A binder for beta-toxin Ct16, from the Buthidae scorpions, faces a small surface on which charged side chains lie among exposed aromatic and aliphatic ones. The chemical problem is to cover the greasy groups without burying any charge that lacks a partner. The binder here is a nanobody (VHH), and residues are numbered sequentially along each chain, with no antibody scheme. Every complex is a computed model, and every binding outcome is a prediction drawn from it, not a measurement.

Target: MNYFILLFVATFLLLDVNCKKDGYPVDANNCKFECWKNEYCDELCKAKRAESGYCYKLKLSCWCEGLPDDEPTKTSDRCYGTGR

Starting nanobody: QVQLQESGGGLVQAGGSLRLSCAASGRTESIYSMGWYRQAPGKEREFVATILWNGLIAYADSVKGRFTISRDNAKNTVYLQMNSLKPEDTAVYYCAALLEDDDYNDGYPDDYDGYWGQGTQVTVSS

Co-folded model of the target and the binder:
């Protein structure tokens, strides 16, 4: 009787596929993308497989909505490198 | 822990100029950005200009070329020079400051985040 096990596993896989997150995308140096226009961020976010994005004007930083869960995002406001 | 005090608003004829000032006090060394927003009666608050800690500046398209934001770090003061004023620039102008790493909404952006002044009225008569 594998039918219920297969349905149960398929249900769990569908739930995992729907894991998305919102956040500030980062470049190769772990720095947020500076911005002025919403269109720039929307295009950047979609290129990273997000659903949408816009320029958050209080921080001049791109904000993406619906990114893949494995896409790197940043929680701090400055790029803190080794040269501080 | 940051207090903001705006000044410089008033009544001016179309084509005129005004200079707004916003003095910051308190924990000013933690400021990430300072900027100007405006709100006309019955409308949403709209972005005007901002300046970041690293000197990066941005303007709304509607004011670009007419307004200039600047900063005096010694006085912890930002200025908005407004030239070629139009009746549609009539609004209450608010100074806003956002502190570094201030993320009360689990890091979700909010247009009302940070510290805000009381506002200064700018009225441009036709």
């Amino acid at each position: 009787m594998n039918y219920f096990i297969l349905l149960f596993v398929a249900t769990f896989l569908l739930l995992d596929v729907n894991c998305k997150k919102d956040g500030y995308p980062v470049d190769a140096n772990n720095c947020k993308f500076e911005c002025w226009k919403n269109e720039y961020c929307d295009e950047l976010c979609k290129a990273k497989r997000a659903e949408s994005g816009y320029c958050y004007k209080l921080k001049l930083s791109c904000w993406c909505e619906g990114l893949p869960d494995d896409e790197p995002t940043k929680t701090s406001d400055r790029c803190y490198g080794t040269g501080r | 822990q940051v207090q903001l005090q705006e000044s410089g608003g008033g009544l001016v004829q179309a084509g005129g100029s005004l200079r707004l000032s916003c003095a910051a006090s308190g924990r000013t060394e933690s400021i990430y950005s300072m900027g100007w927003y405006r709100q006309a009666p019955g409308k949403e608050r709209e972005f005007v200009a901002t300046i970041l800690w690293n000197g990066l500046i941005a303007y709304a398209d509607s004011v670009k070329g007419r307004f200039t934001i600047s900063r005096d770090n010694a006085k912890n003061t930002v200025y908005l020079q407004m030239n070629s004023l139009k009746p549609e620039d009539t609004a209450v102008y608010y100074c806003a400051a956002l502190l570094e790493d201030d993320d009360y909404n689990d890091g979700y952006p909010d247009d009302y985040d940070g510290y805000w002044g009381q506002g200064t009225q700018v009225t441009v008569s036709s």

Each mutant is built on the best design so far, the baseline, and judged against it. The first, L52T+Y108N, trades Leu52 in CDR2 and Tyr108 in CDR3 for smaller polar residues. The starting nanobody has no reliable placement on the toxin, so neither residue has an assignable partner. Predicted binding by this mutant trails that of the baseline. Its placement is also uncertain, so contacts cannot explain the loss.

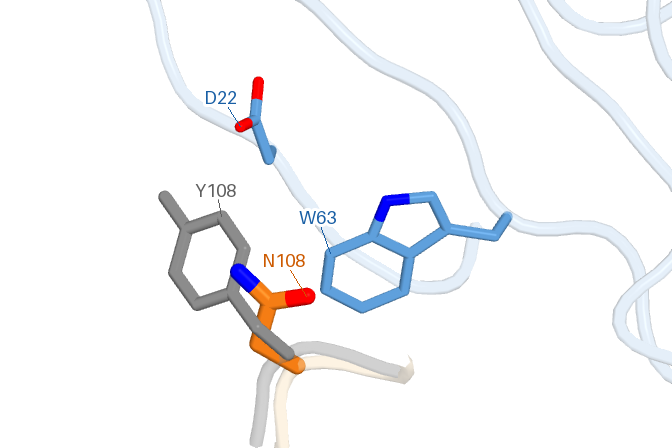
Y108N is shown near target Asp22 and Trp63, with the old side chain gray, the new one orange and the target's residues blue. The close-ups each come from a single predicted structure, whose polar contacts are dashed; some don't hold up in repeat predictions, and the text doesn't count them.

W53Q replaces the indole of Trp53 in CDR2, whose partners are likewise unknown, with a flexible amide. In this mutant, modelled recognition of the target is about equal to the baseline's. The complex remains undefined, and tryptophan stays.

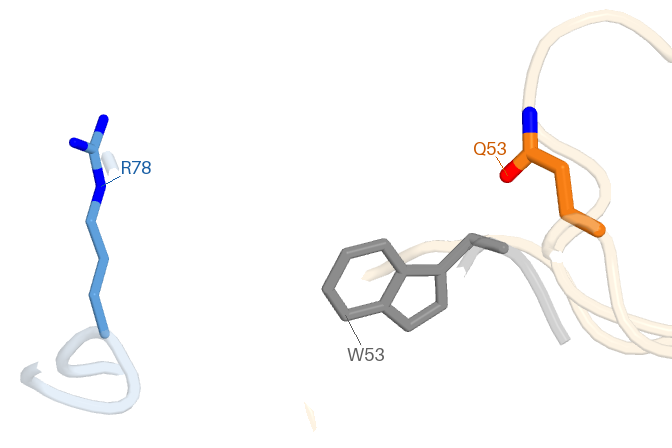
W53Q is shown with target Arg78.

D101N+D113F removes two negative charges from CDR3, turning Asp101 into an amide and Asp113 into an aromatic. Under these edits, predicted binding is roughly preserved, and neither is kept. A tie between two poorly placed nanobodies says little about what these acids could do in a formed interface.

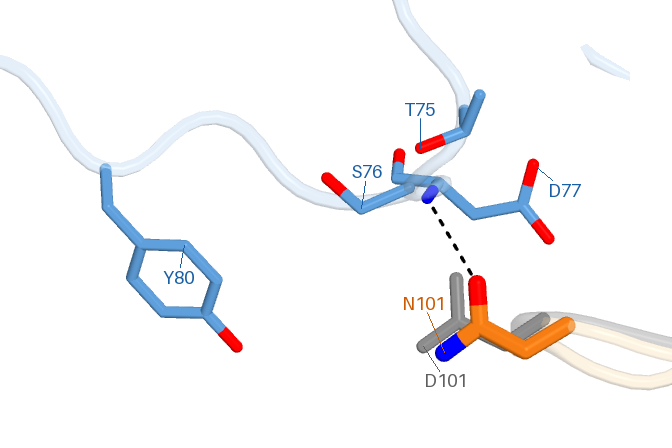
D101N is shown with target Thr75, Ser76, Asp77 and Tyr80.

E100R+P109D reverses the charge of Glu100 and swaps the rigid Pro109 for an acid, both in CDR3. Following these edits, the target is expected to be bound worse than by the baseline. No dependable complex emerges, and the two effects cannot be separated.

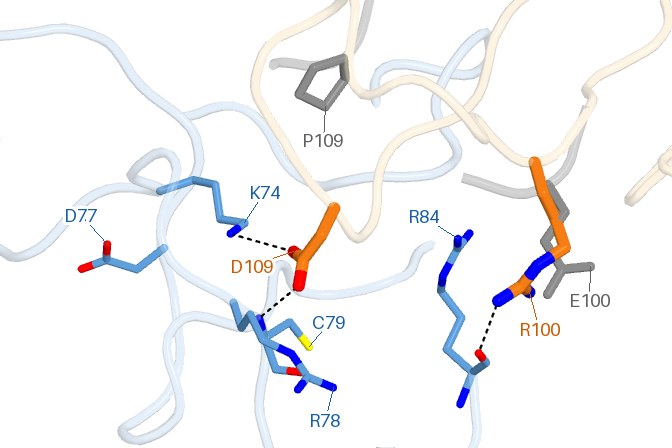
P109D and E100R are shown with target Lys74, Asp77, Arg78, Cys79 and Arg84, the old binder laid onto the new pose.

L99N exchanges Leu99 in CDR3 for a polar residue of similar size. Computed binding by the mutant resembles that of the baseline. Asn99 finds no consistent partner on the toxin, which suggests that this side chain matters little here, and leucine stays.

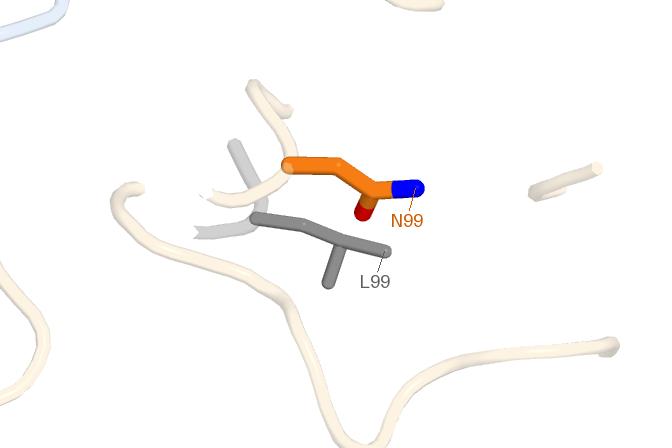
L99N is shown with no target residue close enough to draw.

I57S+E100Y shrinks Ile57 in CDR2 to serine and puts an aromatic ring in place of Glu100. In this mutant, predicted recognition is poorer than in the baseline. With neither complex well defined, there is no structural explanation to offer.

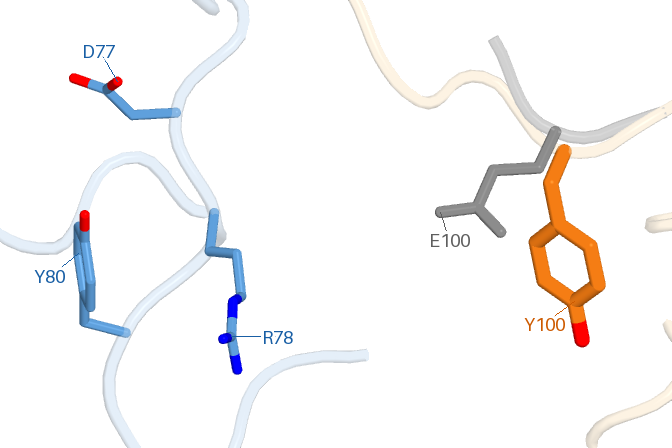
E100Y is shown with target Asp77, Arg78 and Tyr80.

G107F adds a phenyl ring at Gly107, a flexible point in CDR3 with no assignable contact. Modelled binding under this edit is essentially unchanged. The extra hydrophobic surface does not settle the nanobody onto the toxin, and glycine is retained.

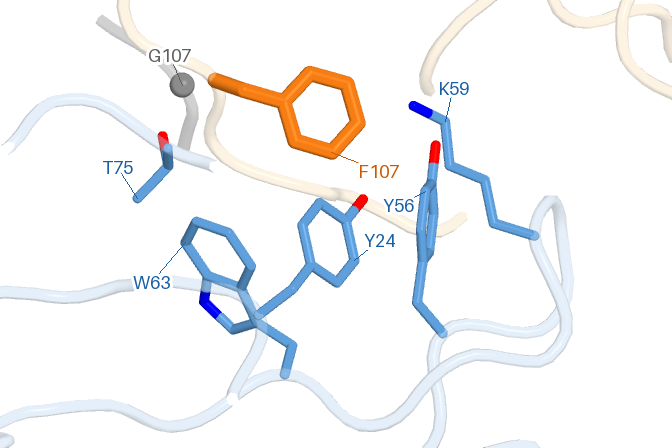
G107F is shown with target Tyr24, Tyr56, Lys59, Trp63 and Thr75.

T50F replaces the small, hydroxyl-bearing Thr50 in CDR2 with a bulky ring. Following this edit, the target is predicted to be bound worse than by the baseline. The position may need a small, neutral polar group, though the geometry is too uncertain to show it.

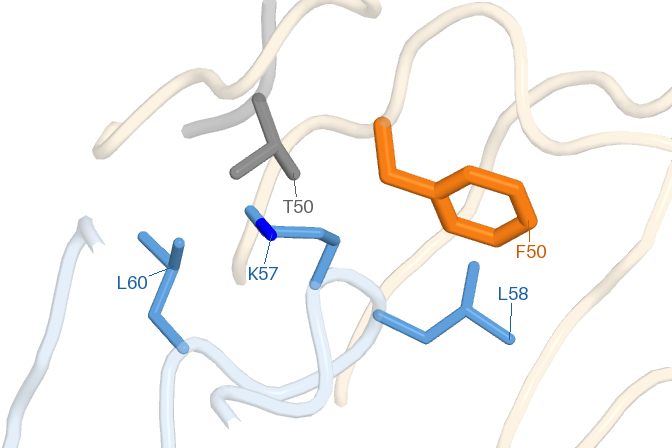
T50F is shown with target Lys57, Leu58 and Leu60.

G114V gives Gly114, late in CDR3 and without a known partner, a branched hydrophobic side chain. Predicted binding by this mutant far surpasses that of the baseline. The nanobody now takes a defined position, with Val114 resting against target Leu58. Valine probably helps shield that leucine from water, and its branching may also steady the base of the loop. G114V is carried forward as the new baseline.

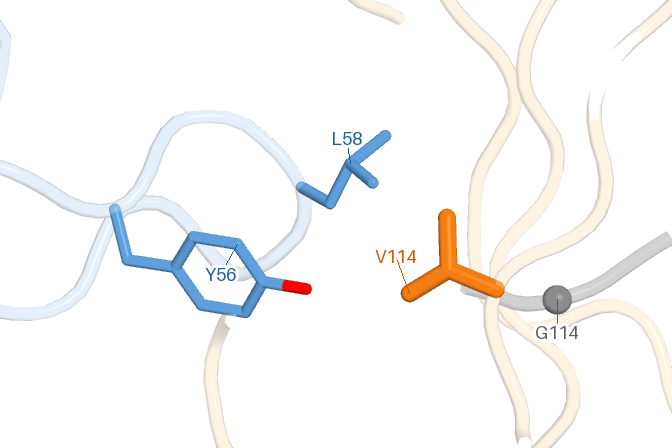
G114V is shown with target Tyr56 and Leu58.

In this baseline, Glu100 forms a salt bridge with target Lys59, and E100P replaces it with proline. In the mutant, modelled recognition is far poorer, and the defined complex is lost. Proline removes the charge and restricts the backbone, a combination that this particular loop sequence apparently cannot absorb.

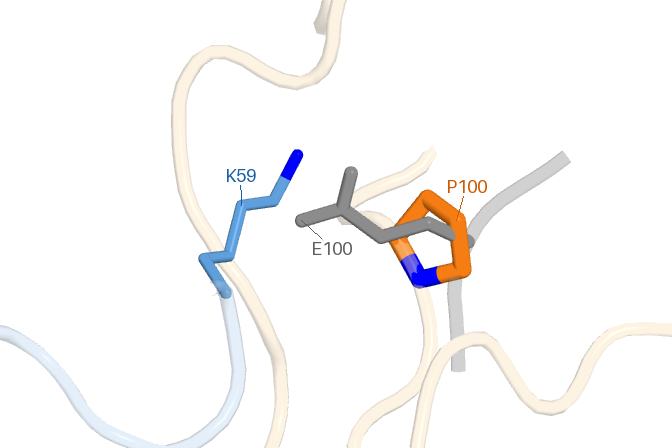
E100P is shown on the baseline pose with target Lys59.

I57P puts proline into CDR2, where Ile57 only grazes target Trp36. Predicted binding under this edit is severely impaired. Pro57 grazes the same tryptophan, but the nanobody shifts, losing the packing of its Ser33 against target Leu58 and its Thr50 against target Lys57. The damage is probably transmitted through the backbone, since proline lacks an amide hydrogen and can distort the segment that positions its neighbours.

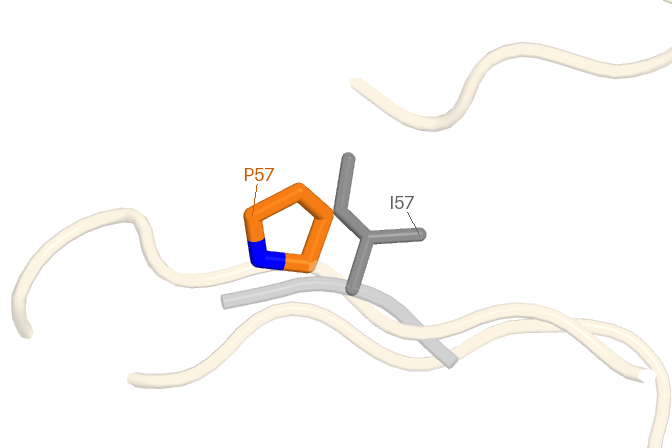
I57P is shown with no target residue near enough to draw.

T50D alters a residue that now has clear partners: Thr50 hydrogen-bonds to the backbone of target Lys57 and lies against that lysine and target Leu60. Following the edit, the target is expected to be bound far worse than by the baseline, and no reliable placement survives. Despite the nearby lysine, a carboxylate is probably costly to desolvate beside leucine. Together with T50F, this points to a need for a compact, uncharged side chain.

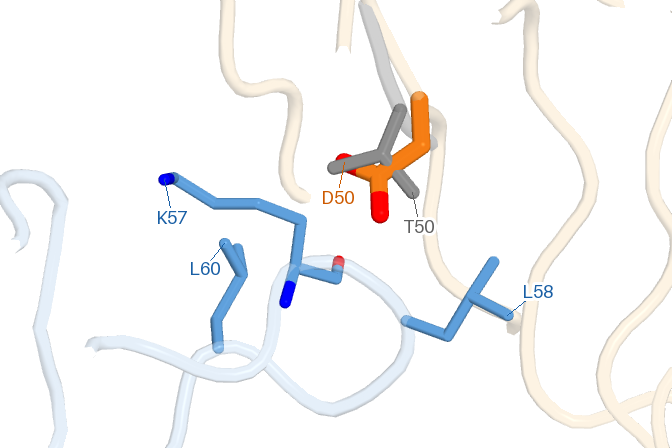
T50D is shown on the baseline pose with target Lys57, Leu58 and Leu60.

S33I+G107T enlarges two small residues. Ser33 in CDR1 touches target Leu58 and hydrogen-bonds to its backbone, while the backbone of Gly107 hydrogen-bonds to target Tyr24. Computed binding by this mutant falls far behind that of the baseline, and the complex becomes ill defined. Isoleucine has no hydroxyl to offer and threonine narrows the conformations open to the loop, so either edit could be responsible.

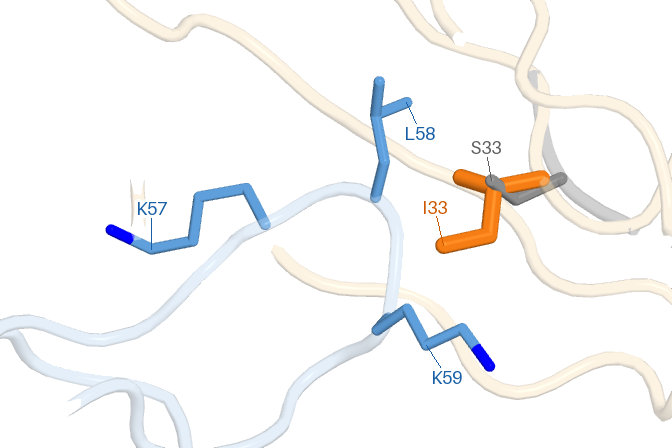
S33I is shown on the baseline pose with target Lys57, Leu58 and Lys59.

A96R introduces a long cation at the start of CDR3, where Ala96 lightly brushes target Leu58. In this mutant, predicted recognition is far poorer than in the baseline. The nanobody no longer docks convincingly, plausibly because arginine crowds the leucine and brings positive charge toward the lysines flanking it.

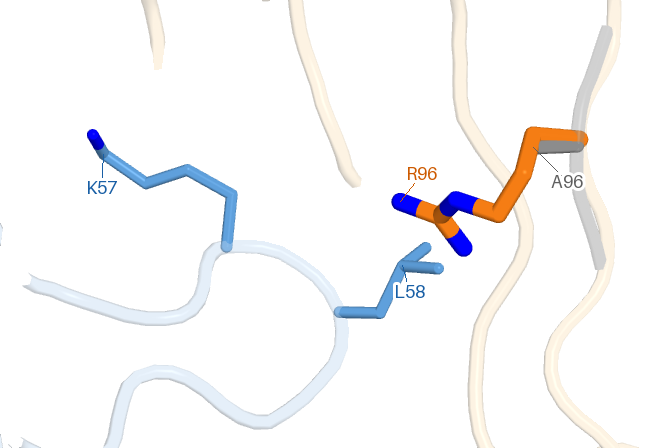
A96R is shown on the baseline pose with target Lys57 and Leu58.

L52S+L98G removes two leucines: Leu52 in CDR2 leans on target Leu60, and Leu98 in CDR3 on target Leu58 and Lys59. Modelled binding under these edits is greatly impaired, with no settled placement. Stripping hydrophobic surface from two loops at once may be too much, but the pair does not reveal what either edit costs alone.

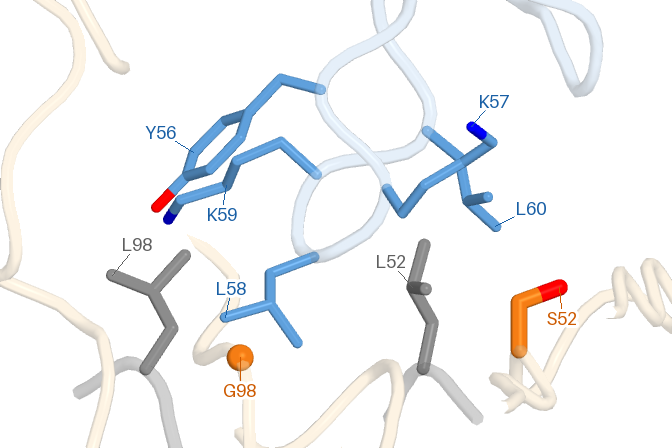
L52S and L98G are shown with target Tyr56, Lys57, Leu58, Lys59 and Leu60.

S33E+G107F returns to Ser33 and Gly107, the hydrogen-bond partners of target Leu58 and Tyr24, with an acid and an aromatic. Following these edits, the target is predicted to be bound far worse than by the baseline, and the contacts become unreadable. G107F alone is about neutral in the starting design, which casts some suspicion on Glu33, but that design has no defined interface to disrupt.

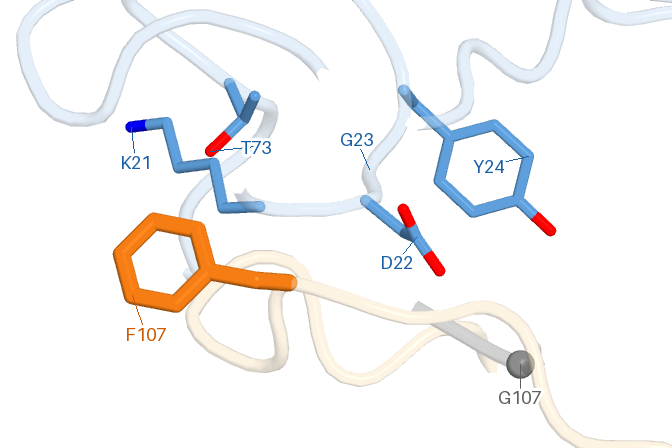
G107F is shown on the baseline pose with target Lys21, Asp22, Gly23, Tyr24 and Thr73.

L98K places a positive charge where Leu98 meets target Leu58 and Lys59. Predicted binding by the mutant trails that of the baseline. Lys98 lies along target Tyr56 and Leu58, but the salt bridge from Glu100 to target Lys59 disappears, as does the packing of Ser33 on target Leu58 and Thr50 on target Lys57. A long cation beside the toxin's lysine seems to unsettle the surrounding contacts.

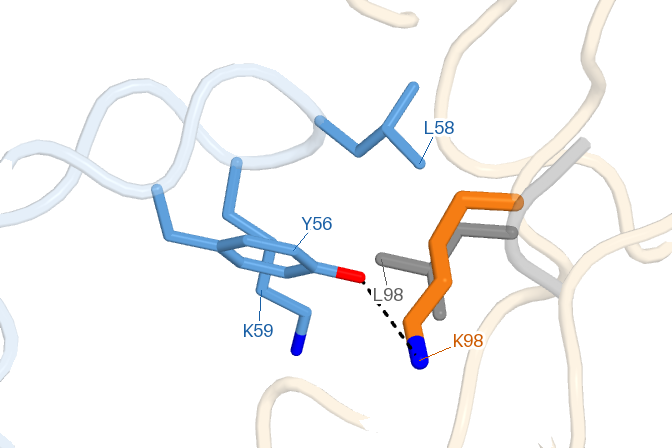
L98K is shown with target Tyr56, Leu58 and Lys59.

Y104S+P109D changes two rings in CDR3. Tyr104 rests on target Arg78, and Pro109 sits against target Tyr54, Tyr56 and Trp63. In this mutant, computed recognition is far poorer than in the baseline, and the complex loses definition. Aromatic faces generally suit proline better than a carboxylate, and both mutants containing P109D lose ground, though neither isolates it.

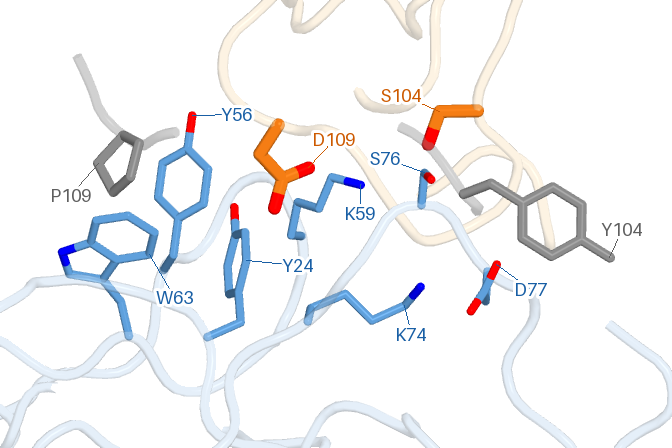
P109D and Y104S are shown on the baseline pose with target Tyr24, Tyr56, Lys59, Trp63, Lys74, Ser76 and Asp77.

L98G+E100P removes the leucine that contacts target Leu58 and Lys59, along with the glutamate that pairs with that lysine. Predicted binding under these edits is greatly improved, and both are kept. Gly98 only skims those two target residues, and Pro100 only skims the lysine, but the nanobody shifts. Its framework Tyr37 now meets target Leu58, and Thr50 transfers its hydrogen bond and packing from target Lys57 to Leu58, while Ser33 gives up its packing on that leucine.

Since E100P alone is strongly unfavorable on the same baseline, the effect of proline depends on position 98. Glycine may supply the room or backbone freedom that proline needs, letting the nanobody reseat around target Leu58. L98G is never tested alone, so how much proline adds is unknown.

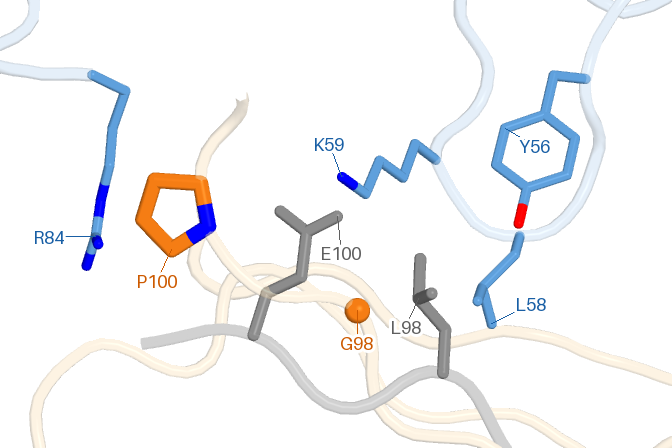
L98G and E100P are shown with target Tyr56, Leu58, Lys59 and Arg84.

The best design overall is therefore L98G+E100P+G114V. It is predicted to bind far better than the start, with moderate confidence in the modelled interface.

Final nanobody: QVQLQESGGGLVQAGGSLRLSCAASGRTESIYSMGWYRQAPGKEREFVATILWNGLIAYADSVKGRFTISRDNAKNTVYLQMNSLKPEDTAVYYCAAGLPDDDYNDGYPDDYDVYWGQGTQVTVSS

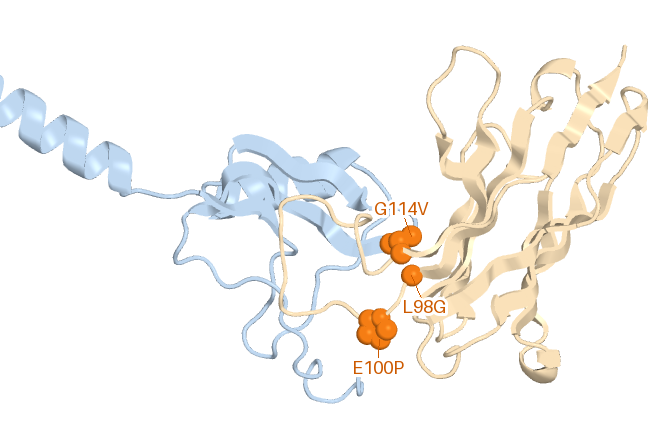
The whole final complex is shown with the target pale blue, the binder pale orange and the side chains that differ from the start as orange spheres.

What the predictions favor, above all, is a close, uncharged enclosure for target Leu58, built from the nanobody's Tyr37, Thr50, Ala96 and Val114, with Ser33 and Thr50 hydrogen-bonding to the leucine's backbone. Valine at 114 has the clearest support from a single edit. Next door, the nanobody's Thr50, Leu52, Leu56 and Ala58 cover target Leu60, the last two also reaching target Trp36, while Pro109 lies against target Tyr56 and Trp63.

Around this hydrophobic centre, the model meets the toxin's lysines with aromatics and acids. The nanobody's Phe47 contacts target Lys57 and its Tyr32 contacts target Lys59. Asp101 forms salt bridges with target Lys32 and Lys59, and Asp113 with the latter, although none of these four binder residues is tested in a defined complex.

The predictions favor keeping binder positions 50 and 96, and probably 33, small and neutral, and using proline at 100 together with glycine at 98. They argue against charge or bulk at 50, arginine at 96, lysine at 98, proline at 57, and proline at 100 while Leu98 remains. Less directly, they also discourage polar replacements for the nanobody's Leu52 and Pro109.